A loop phenylalanine sat among the residues that this nanobody was modelled to contact, with a threonine and a methionine from the binder's CDR3 loop both resting against it. The target was a bacterial cupin domain-containing protein, and the site consisted mostly of loops rich in aromatic and polar side chains. All the structures and binding effects described here came from computation, and none was measured.

Target sequence: MRFNQGELLAQIEKLPEHSRFHYPLRHGSMKVGIYAPVGVDDQTPHKQDELYIIISGNGVFEQEGTSTPFAPGDVLFVKAGIAHRFAEFSEDFKTWVIFWGPDGGE

Starting nanobody: QVQLVESGGGLVQPGGSLRLSCAASGRLSSRDVMNWVRQPPGKGLEWVSGISLKDGKTTYADSVEGRFTIIRDNDKKMVYLQMTSLKTEDTAVYYCARTDFEYMGMDYEGQGTQVTVSS

Predicted structure:
């Protein structure tokens, strides 16, 4: 099973600006897709463990009061329940997102 | 929490039409977007169409634009997908989904409704 990045991004562009995400892979607890926010990332903590794998763009990632720059190819890990957000990001920011595991994390 | 129940699927020949229904129960917000998402055999979920509950604006995947129409009835808490000019590649399980901003995802906890387009 293969998911083409360009085809998925084309679908995401049709979504409202506050919902620019789609996760076409669902297997058990695992969800995989792309998040491409516009403007502000005001997400809330998630119940599952999460990875971001940066596709394009640059900016600042905030997690538990720590700010870290990010760049394409970076992998960012967030434990279930931990507050985080992309505090600043360029207009071309896009990332793979993977959720997995039980509510509350492993 | 929102519960979503899909219905209206069936077997139809190419060029045919179907109307899918989604009955929602529980709390919906004016910020919510209601969506149809489908899963073709052996493939991942594909977003099909969305409608804003605030202003009724609709969006469609390129593959269905001009053939499918998403419709809401806020009073009855219903969302519909009117499908026309159906093709074999439209064969899938169709899910109704609410955009979930908490998880950056969509809620689709229903069983879905099967649409099969075959001659």
């Amino acid at each position: 099973m293969r998911f083409n990045q360009g085809e998925l991004l084309a679908q995401i562009e049709k979504l409202p600006e506050h919902s620019r995400f789609h996760y076409p892979l669902r297997h058990g607890s695992m969800k995989v897709g792309i998040y491409a926010p516009v403007g502000v990332d005001d997400q809330t903590p998630h119940k599952q463990d999460e990875l971001y794998i940066i596709i394009s763009g640059n900016g600042v990632f905030e997690q538990e009061g720590t700010s870290t720059p990010f760049a394409p190819g970076d992998v960012l890990f967030v434990k279930a329940g931990i507050a985080h957000r992309f505090a600043e990001f360029s207009e071309d920011f896009k990332t793979w997102v993977i959720f997995w595991g039980p509510d509350g994390g492993e | 929490q929102v519960q979503l129940v899909e219905s209206g699927g069936g077997l139809v020949q190419p060029g045919g039409s179907l109307r899918l229904s989604c009955a929602a129960s529980g709390r919906l917000s004016s910020r919510d977007v209601m969506n149809w998402v489908r899963q073709p055999p052996g493939k991942g979920l594909e977003w099909v169409s969305g409608i804003s509950l605030k202003d009724g604006k609709t969006t469609y995947a390129d593959s269905v634009e001009g053939r499918f129409t998403i419709i809401r009835d806020n009073d009855k808490k219903m969302v519909y997908l009117q499908m026309t000019s159906l093709k074999t590649e439209d064969t899938a399980v169709y899910y109704c989904a609410r955009t979930d901003f908490e998880y950056m995802g969509m809620d689709y906890e229903g069983q879905g409704t099967q649409v099969t387009v075959s001659s």

Numbering runs sequentially along each chain and follows no antibody scheme. In the starting model, the binder's framework supplied one part of the interface: L45 lay against target P24 and R26, W47 against K14, L15 and H22, and D62 formed a salt bridge with K14. CDR3 supplied the other, reaching that phenylalanine, F21, and the target's loop around T44. Each trial changed binder residues in the current lead, which at first was the starting design.

Trial 1 made the change M104→L. The methionine lay among target F21, Y35, Q43, H46 and Y52, with its backbone hydrogen bonded to Y23. Predicted affinity was about the same, and the change was not kept. Leucine preserved everything except the Y52 contact, which suggested that another aliphatic side chain of similar size could fill this largely aromatic pocket.

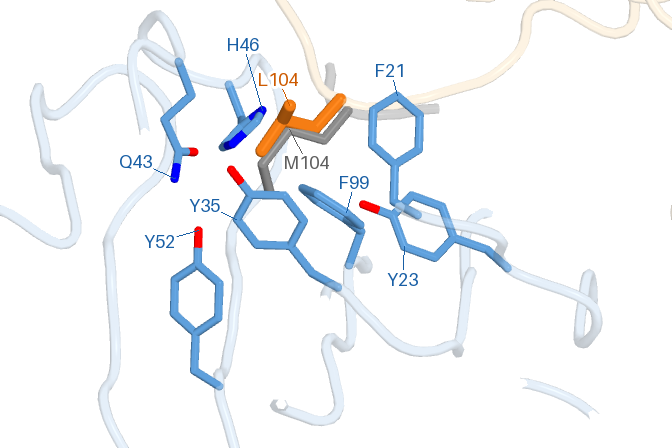
M104→L, with the old side chain in gray, the new one in orange, and target residues including F21, Y35, Q43 and H46 in blue. In every panel, a dashed line is a polar contact in that particular model; the discussion ignores those that don't recur across predictions.

Trial 2 tried R31→S, at a CDR1 arginine that had no stable contact with the target. The predicted effect was neutral, so the arginine stayed. Serine found no partner either, and there was presumably little to gain or lose here.

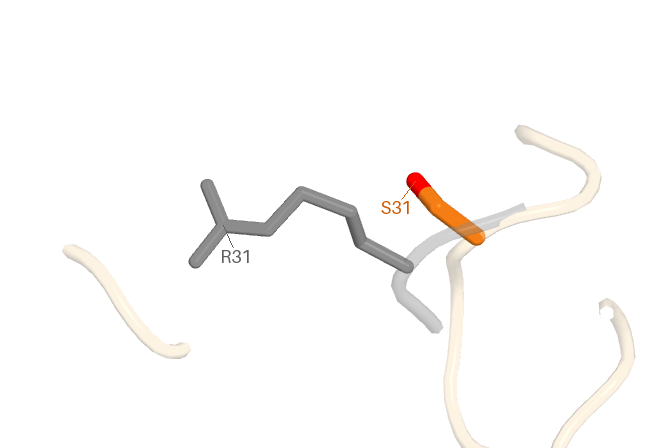
R31→S, with no target residue near enough to be drawn.

In trial 3, Y103→S removed a ring that leaned on target H46 and K47. Predicted affinity hardly moved, and the current lead stood. Serine only grazed H46 and F99, so the tyrosine's packing had apparently been worth little.

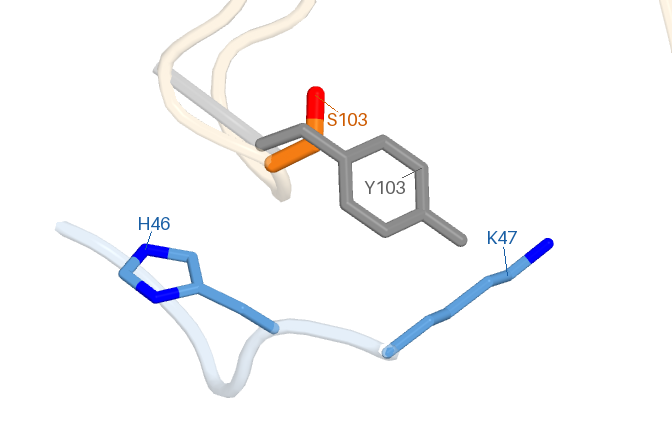
Y103→S beside target H46 and K47.

Trial 4 combined T99→M and Y108→Q. The threonine touched target F21, while the tyrosine lay against R26 and hydrogen bonded to it. Together they left predicted affinity essentially unchanged and were dropped. Methionine still met F21, but glutamine made no lasting contact. Binder E109 gained a salt bridge to R26, while the backbone bonds from W47 to target Q11 and from M104 to target Y23 disappeared. Gains and losses may have cancelled.

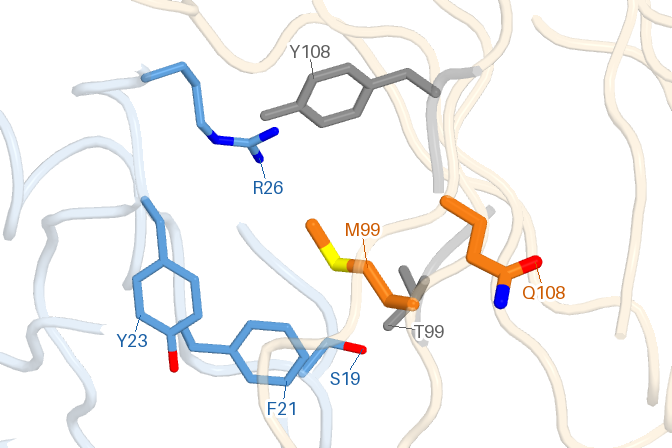
T99→M and Y108→Q with target S19, F21, Y23 and R26.

Trial 5, G105→S, added a side chain where glycine had only brushed target F21 and Y23. There was no appreciable predicted effect, and glycine remained. The variant could not be placed on the target with confidence, so its contacts offered no explanation.

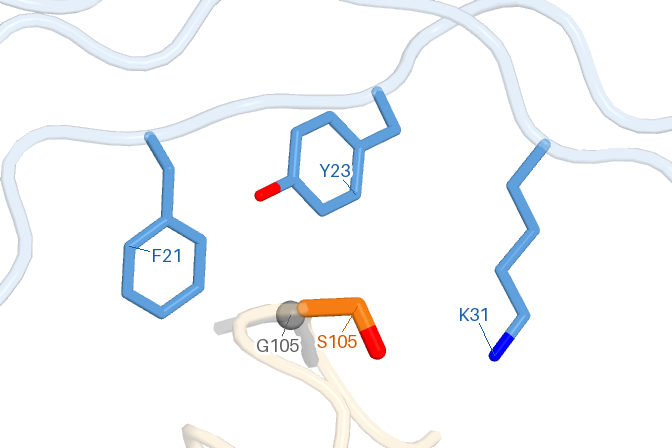
G105→S near target F21, Y23 and K31.

Trial 6 paired F101→Y with G105→A. The phenylalanine rested on target H18 and S19, and the glycine lay just within reach of F21 and Y23. Predicted affinity stayed level, and neither change was retained. Tyrosine kept H18 and exchanged S19 for packing and a hydrogen bond with D42, while alanine made the same faint contacts as glycine. It looked like an even trade.

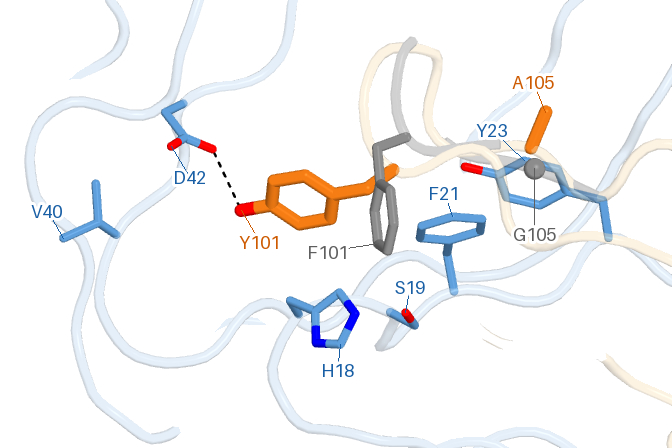
F101→Y and G105→A with target H18, S19, F21, Y23 and D42.

Trial 7 introduced T59→D and M104→V. The threonine lay against target K14, and the methionine occupied the pocket lined by F21 and Y35. The predicted effect was negative, and the pair was discarded. No reliable bound arrangement emerged. A short, β-branched valine might fill the pocket poorly, but its effect could not be separated from that of the aspartate.

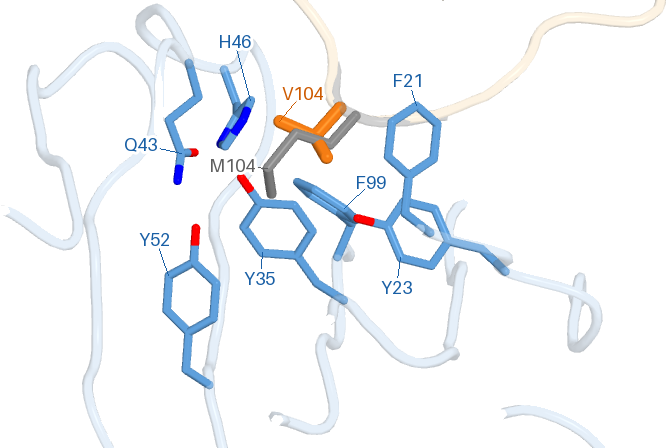
M104→V among target F21, Y23, Y35, Q43, H46 and Y52.

Trial 8 was M106→E, at a methionine that only skimmed target F21 and R26. Predicted affinity was higher, and this design became the current lead. Glutamate packed against target H22 and Y23 and hydrogen bonded to H22 and the Y23 backbone, while its own backbone bonded to R26. Elsewhere, binder Y103 gained contact with target T44, F101 lost S19, and M104 lost Y52. The likely benefit was that a loosely placed residue now engaged the loop around H22, whose hydrogen bond donors suited a carboxylate.

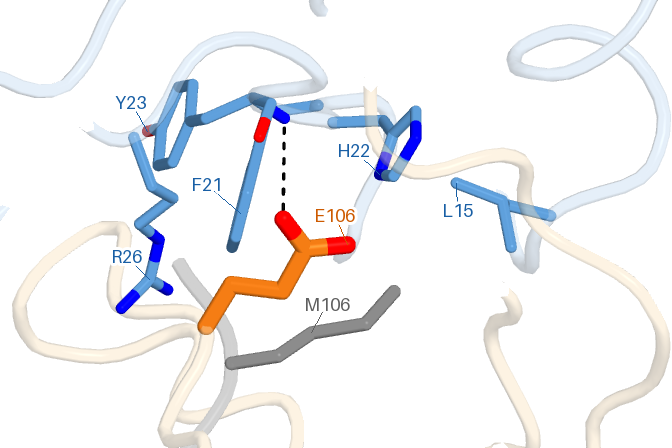
M106→E with target F21, H22, Y23 and R26.

Trial 9 tested M104→Y. In the current lead, the methionine touched target F21, Y35, Q43 and V97 and kept its backbone bond to Y23. Predicted affinity was lower, so methionine stayed. The model gave no trustworthy placement for the variant, but a bulky, rigid ring probably fitted the pocket less well than methionine or leucine.

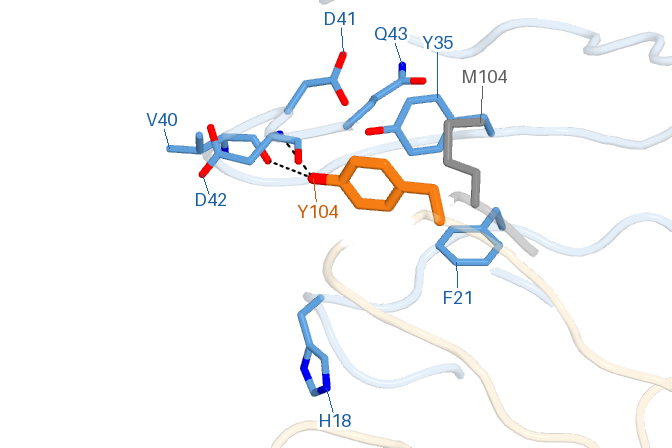
M104→Y with target H18, F21, Y35, D42 and Q43.

Trial 10 repeated Y103→S, now that the tyrosine rested on target T44. The predicted effect was again neutral, and the change was set aside. The serine's backbone hydrogen bonded to target H46, perhaps making up for the lost packing.

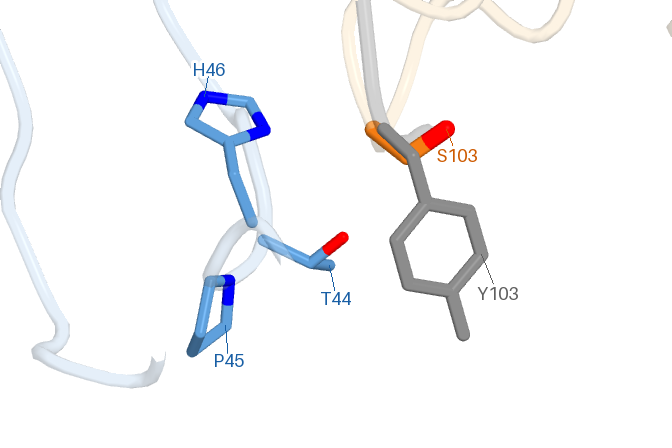
Y103→S beside target T44, P45 and H46.

Trial 11 brought together Y103→E and G105→S, replacing the tyrosine on target T44 and the glycine at the edge of F21. The predicted effect was positive, and both entered the current lead. Glutamate bonded to target H46 through its backbone, and serine lightly touched F21 and Y23. These contacts did not explain the gain, since the same H46 bond had brought none in trial 10. G105→S had been neutral alone, which hinted at a role for the glutamate, but that was in an earlier background.

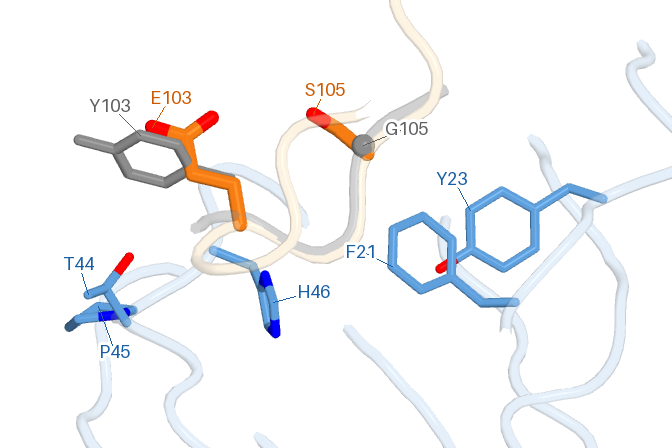
Y103→E and G105→S with target F21, Y23, T44 and H46.

Trial 12 made the changes E102→S and E106→W. E102 lay on target T44 and bonded to it through the backbone, while E106 packed against F21 and H22 and bonded to H22, Y23 and R26. Predicted affinity was much as before, and the pair was not adopted. Serine preserved the T44 interactions, whereas tryptophan kept only the packing on H22. Binder W47 shifted from target H22 to P16, T59 left K14, and both F101 and the like-charged D55 approached target E17. Contact with H22 may have mattered more than the particular hydrogen bonds, or the serine may have masked a loss.

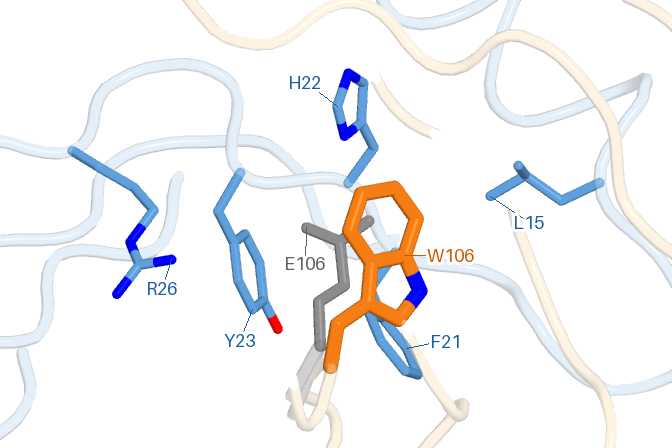
E106→W with target L15, F21, H22, Y23 and R26.

In trial 13, F101→P replaced the ring lying on target H18 and S19. Predicted affinity came out higher, and proline was carried forward. It touched the same residues, so the contacts alone gave no reason. Proline restricts the backbone, and it may have held CDR3 closer to its bound shape.

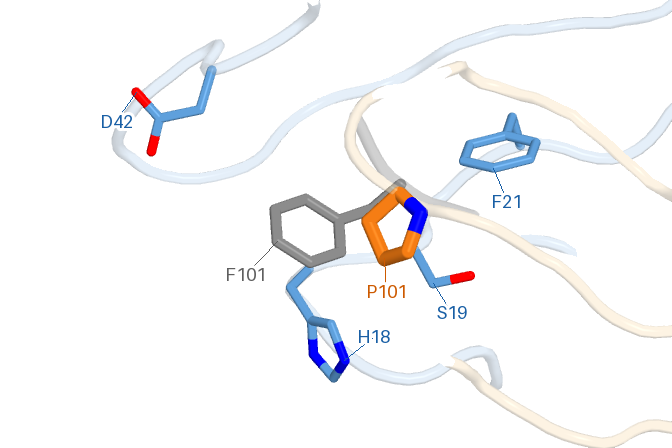
F101→P near target H18, S19, F21 and D42.

Trial 14 returned to R31→S, with the arginine now just reaching target H18. The predicted effect was negligible, and arginine was retained. Serine made a backbone hydrogen bond to H18, and binder E102 settled against target T44, but these adjustments seemed to add little.

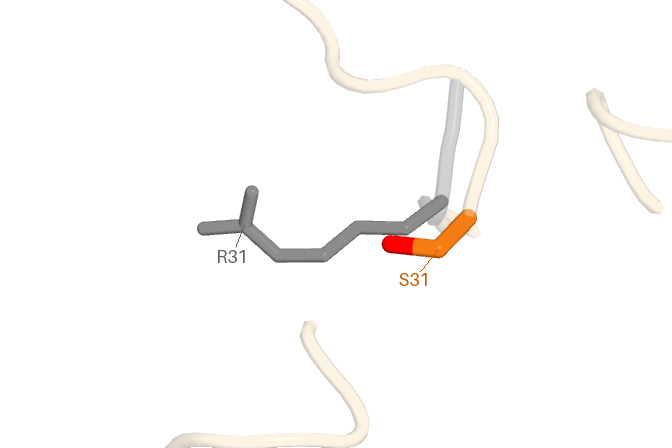
R31→S, with no target residue within drawing range.

Trial 15 combined D100→N and E102→S. The aspartate made glancing contact with target F21, and the glutamate held T44 through its backbone. The pair had a positive predicted effect and joined the current lead. Both new residues kept those contacts, while binder R31 gained a salt bridge to target D42 and M104 lost its packing on F21. Removing negative charge from the loop plausibly freed R31 to pair with D42, although neither change could be credited alone.

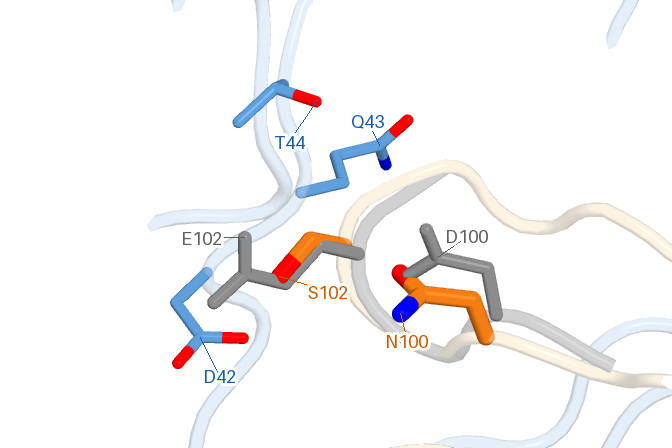
D100→N and E102→S with target D42, Q43 and T44.

Trial 16 tried S52→K and N100→L, at residues that only brushed target H18 and F21, respectively. Predicted affinity was lower, and both were rejected. Lysine reached target P16, leucine still hardly met F21, and binder M104 regained F21. However, binder R31 lost its backbone bond to H18 and its salt bridge to D42, and T59 lost contact with P16. Those losses probably outweighed the new packing, whichever change caused them.

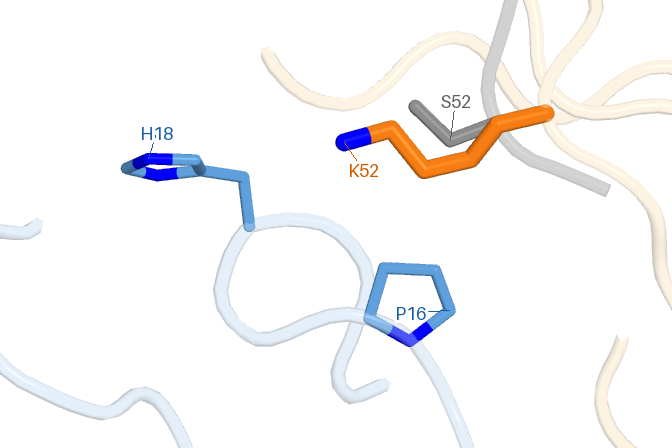
S52→K beside target P16 and H18.

Trial 17 joined R31→S to E103→H. The arginine now bonded to target H18 through its backbone and paired with D42, and the glutamate's backbone bonded to H46. The predicted effect was negative, leaving the current lead in place. Both backbone bonds survived, histidine added a hydrogen bond to target T44, and binder M104 and E106 gained packing on F21. The D42 salt bridge was gone, which could explain why losing the arginine had been harmless only before that bridge formed. Losing the glutamate might also have contributed.

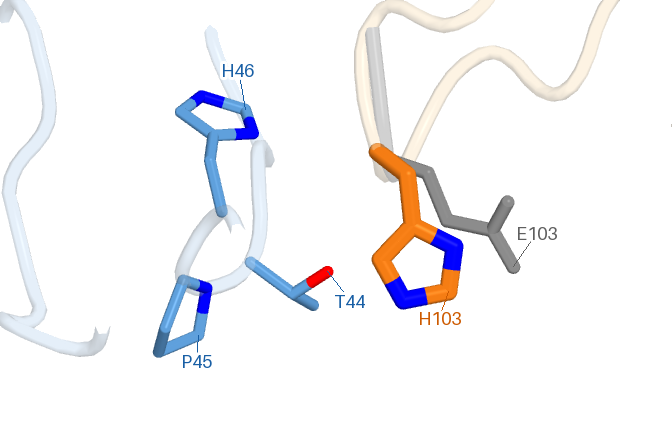
E103→H with target T44, P45 and H46.

Trial 18 introduced V33→N and M104→T. The valine sat against target P16 and H18, and the methionine against Y35, Q43 and H46, with its backbone bonded to Y23. Predicted affinity was far lower, and neither change was kept. Asparagine traded the valine's packing for a hydrogen bond to target S19. Threonine touched F21, Y35 and Q43 and kept the Y23 bond, but missed H46. Binder R31 lost both H18 and D42, and L45 came off R26, although Y108 gained a backbone bond there. Putting polar groups into two hydrophobic positions probably unsettled the wider interface, but the share due to each was unknown.

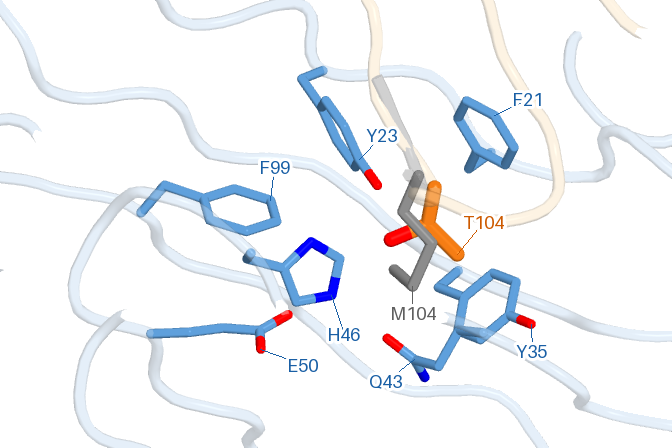
M104→T among target F21, Y23, Y35, Q43 and H46.

Trial 19 was S105→M, at a serine in slight contact with target F21. The change had a negative predicted effect, so serine stayed. Methionine merely grazed target F21 and K31, while binder M104 regained F21 and T59 lost P16. Since glycine, alanine and serine had all been tolerated, this position seemed to suit a small residue.

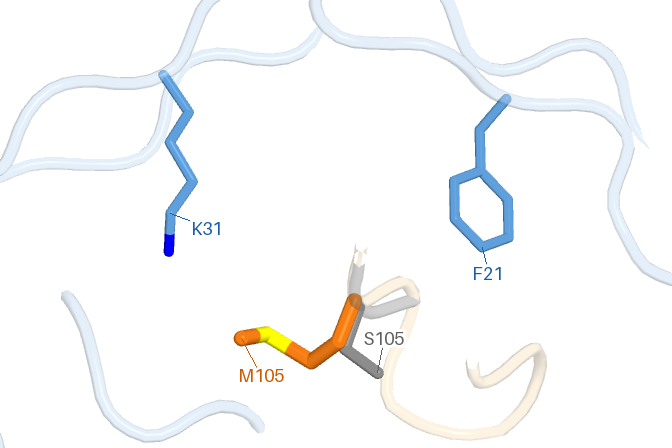
S105→M near target F21 and K31.

The best design was therefore the one from trial 15, carrying D100→N, F101→P, E102→S, Y103→E, G105→S and M106→E. Its predicted affinity was far higher than that of the starting nanobody, and its interface was modelled with confidence.

Final nanobody: QVQLVESGGGLVQPGGSLRLSCAASGRLSSRDVMNWVRQPPGKGLEWVSGISLKDGKTTYADSVEGRFTIIRDNDKKMVYLQMTSLKTEDTAVYYCARTNPSEMSEDYEGQGTQVTVSS

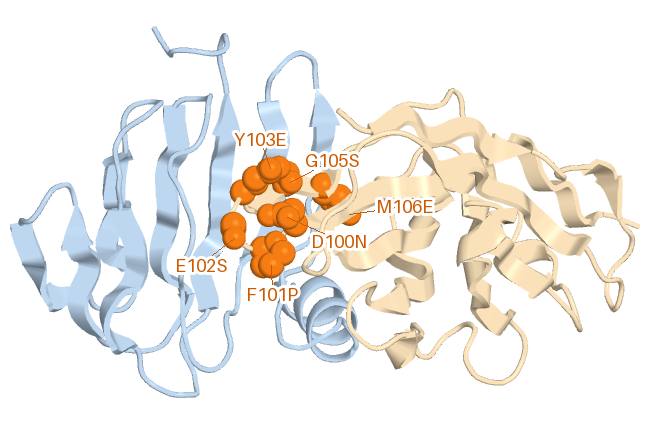
The whole final complex, with the target in pale blue, the binder in pale orange and the side chains that differ from the start as orange spheres.

The predictions favored a binder that combined framework packing with a largely polar CDR3. Binder L45, W47 and D62 were never varied, but together with T59 and Y108 they held the target between Q11 and R26. Position 104 appeared to need a medium-sized aliphatic side chain, methionine or leucine, for the pocket at target Y35, Q43 and H46. The clearest single gains came from glutamate at 106, against target H22 and Y23, and proline at 101, against H18. Positions 102 and 103 bonded to target T44 and H46 through their backbones, with serine and glutamate favored as parts of paired changes. The preferred design also had a neutral asparagine at 100, arginine at 31 to pair with target D42, and valine at 33 on P16 and H18.

The predictions argued against tyrosine at 104 and a long side chain at 105. Less directly, because the changes came in pairs, they disfavored short β-branched residues at 104, a polar residue at 33, and combinations that broke the salt bridge between binder R31 and target D42.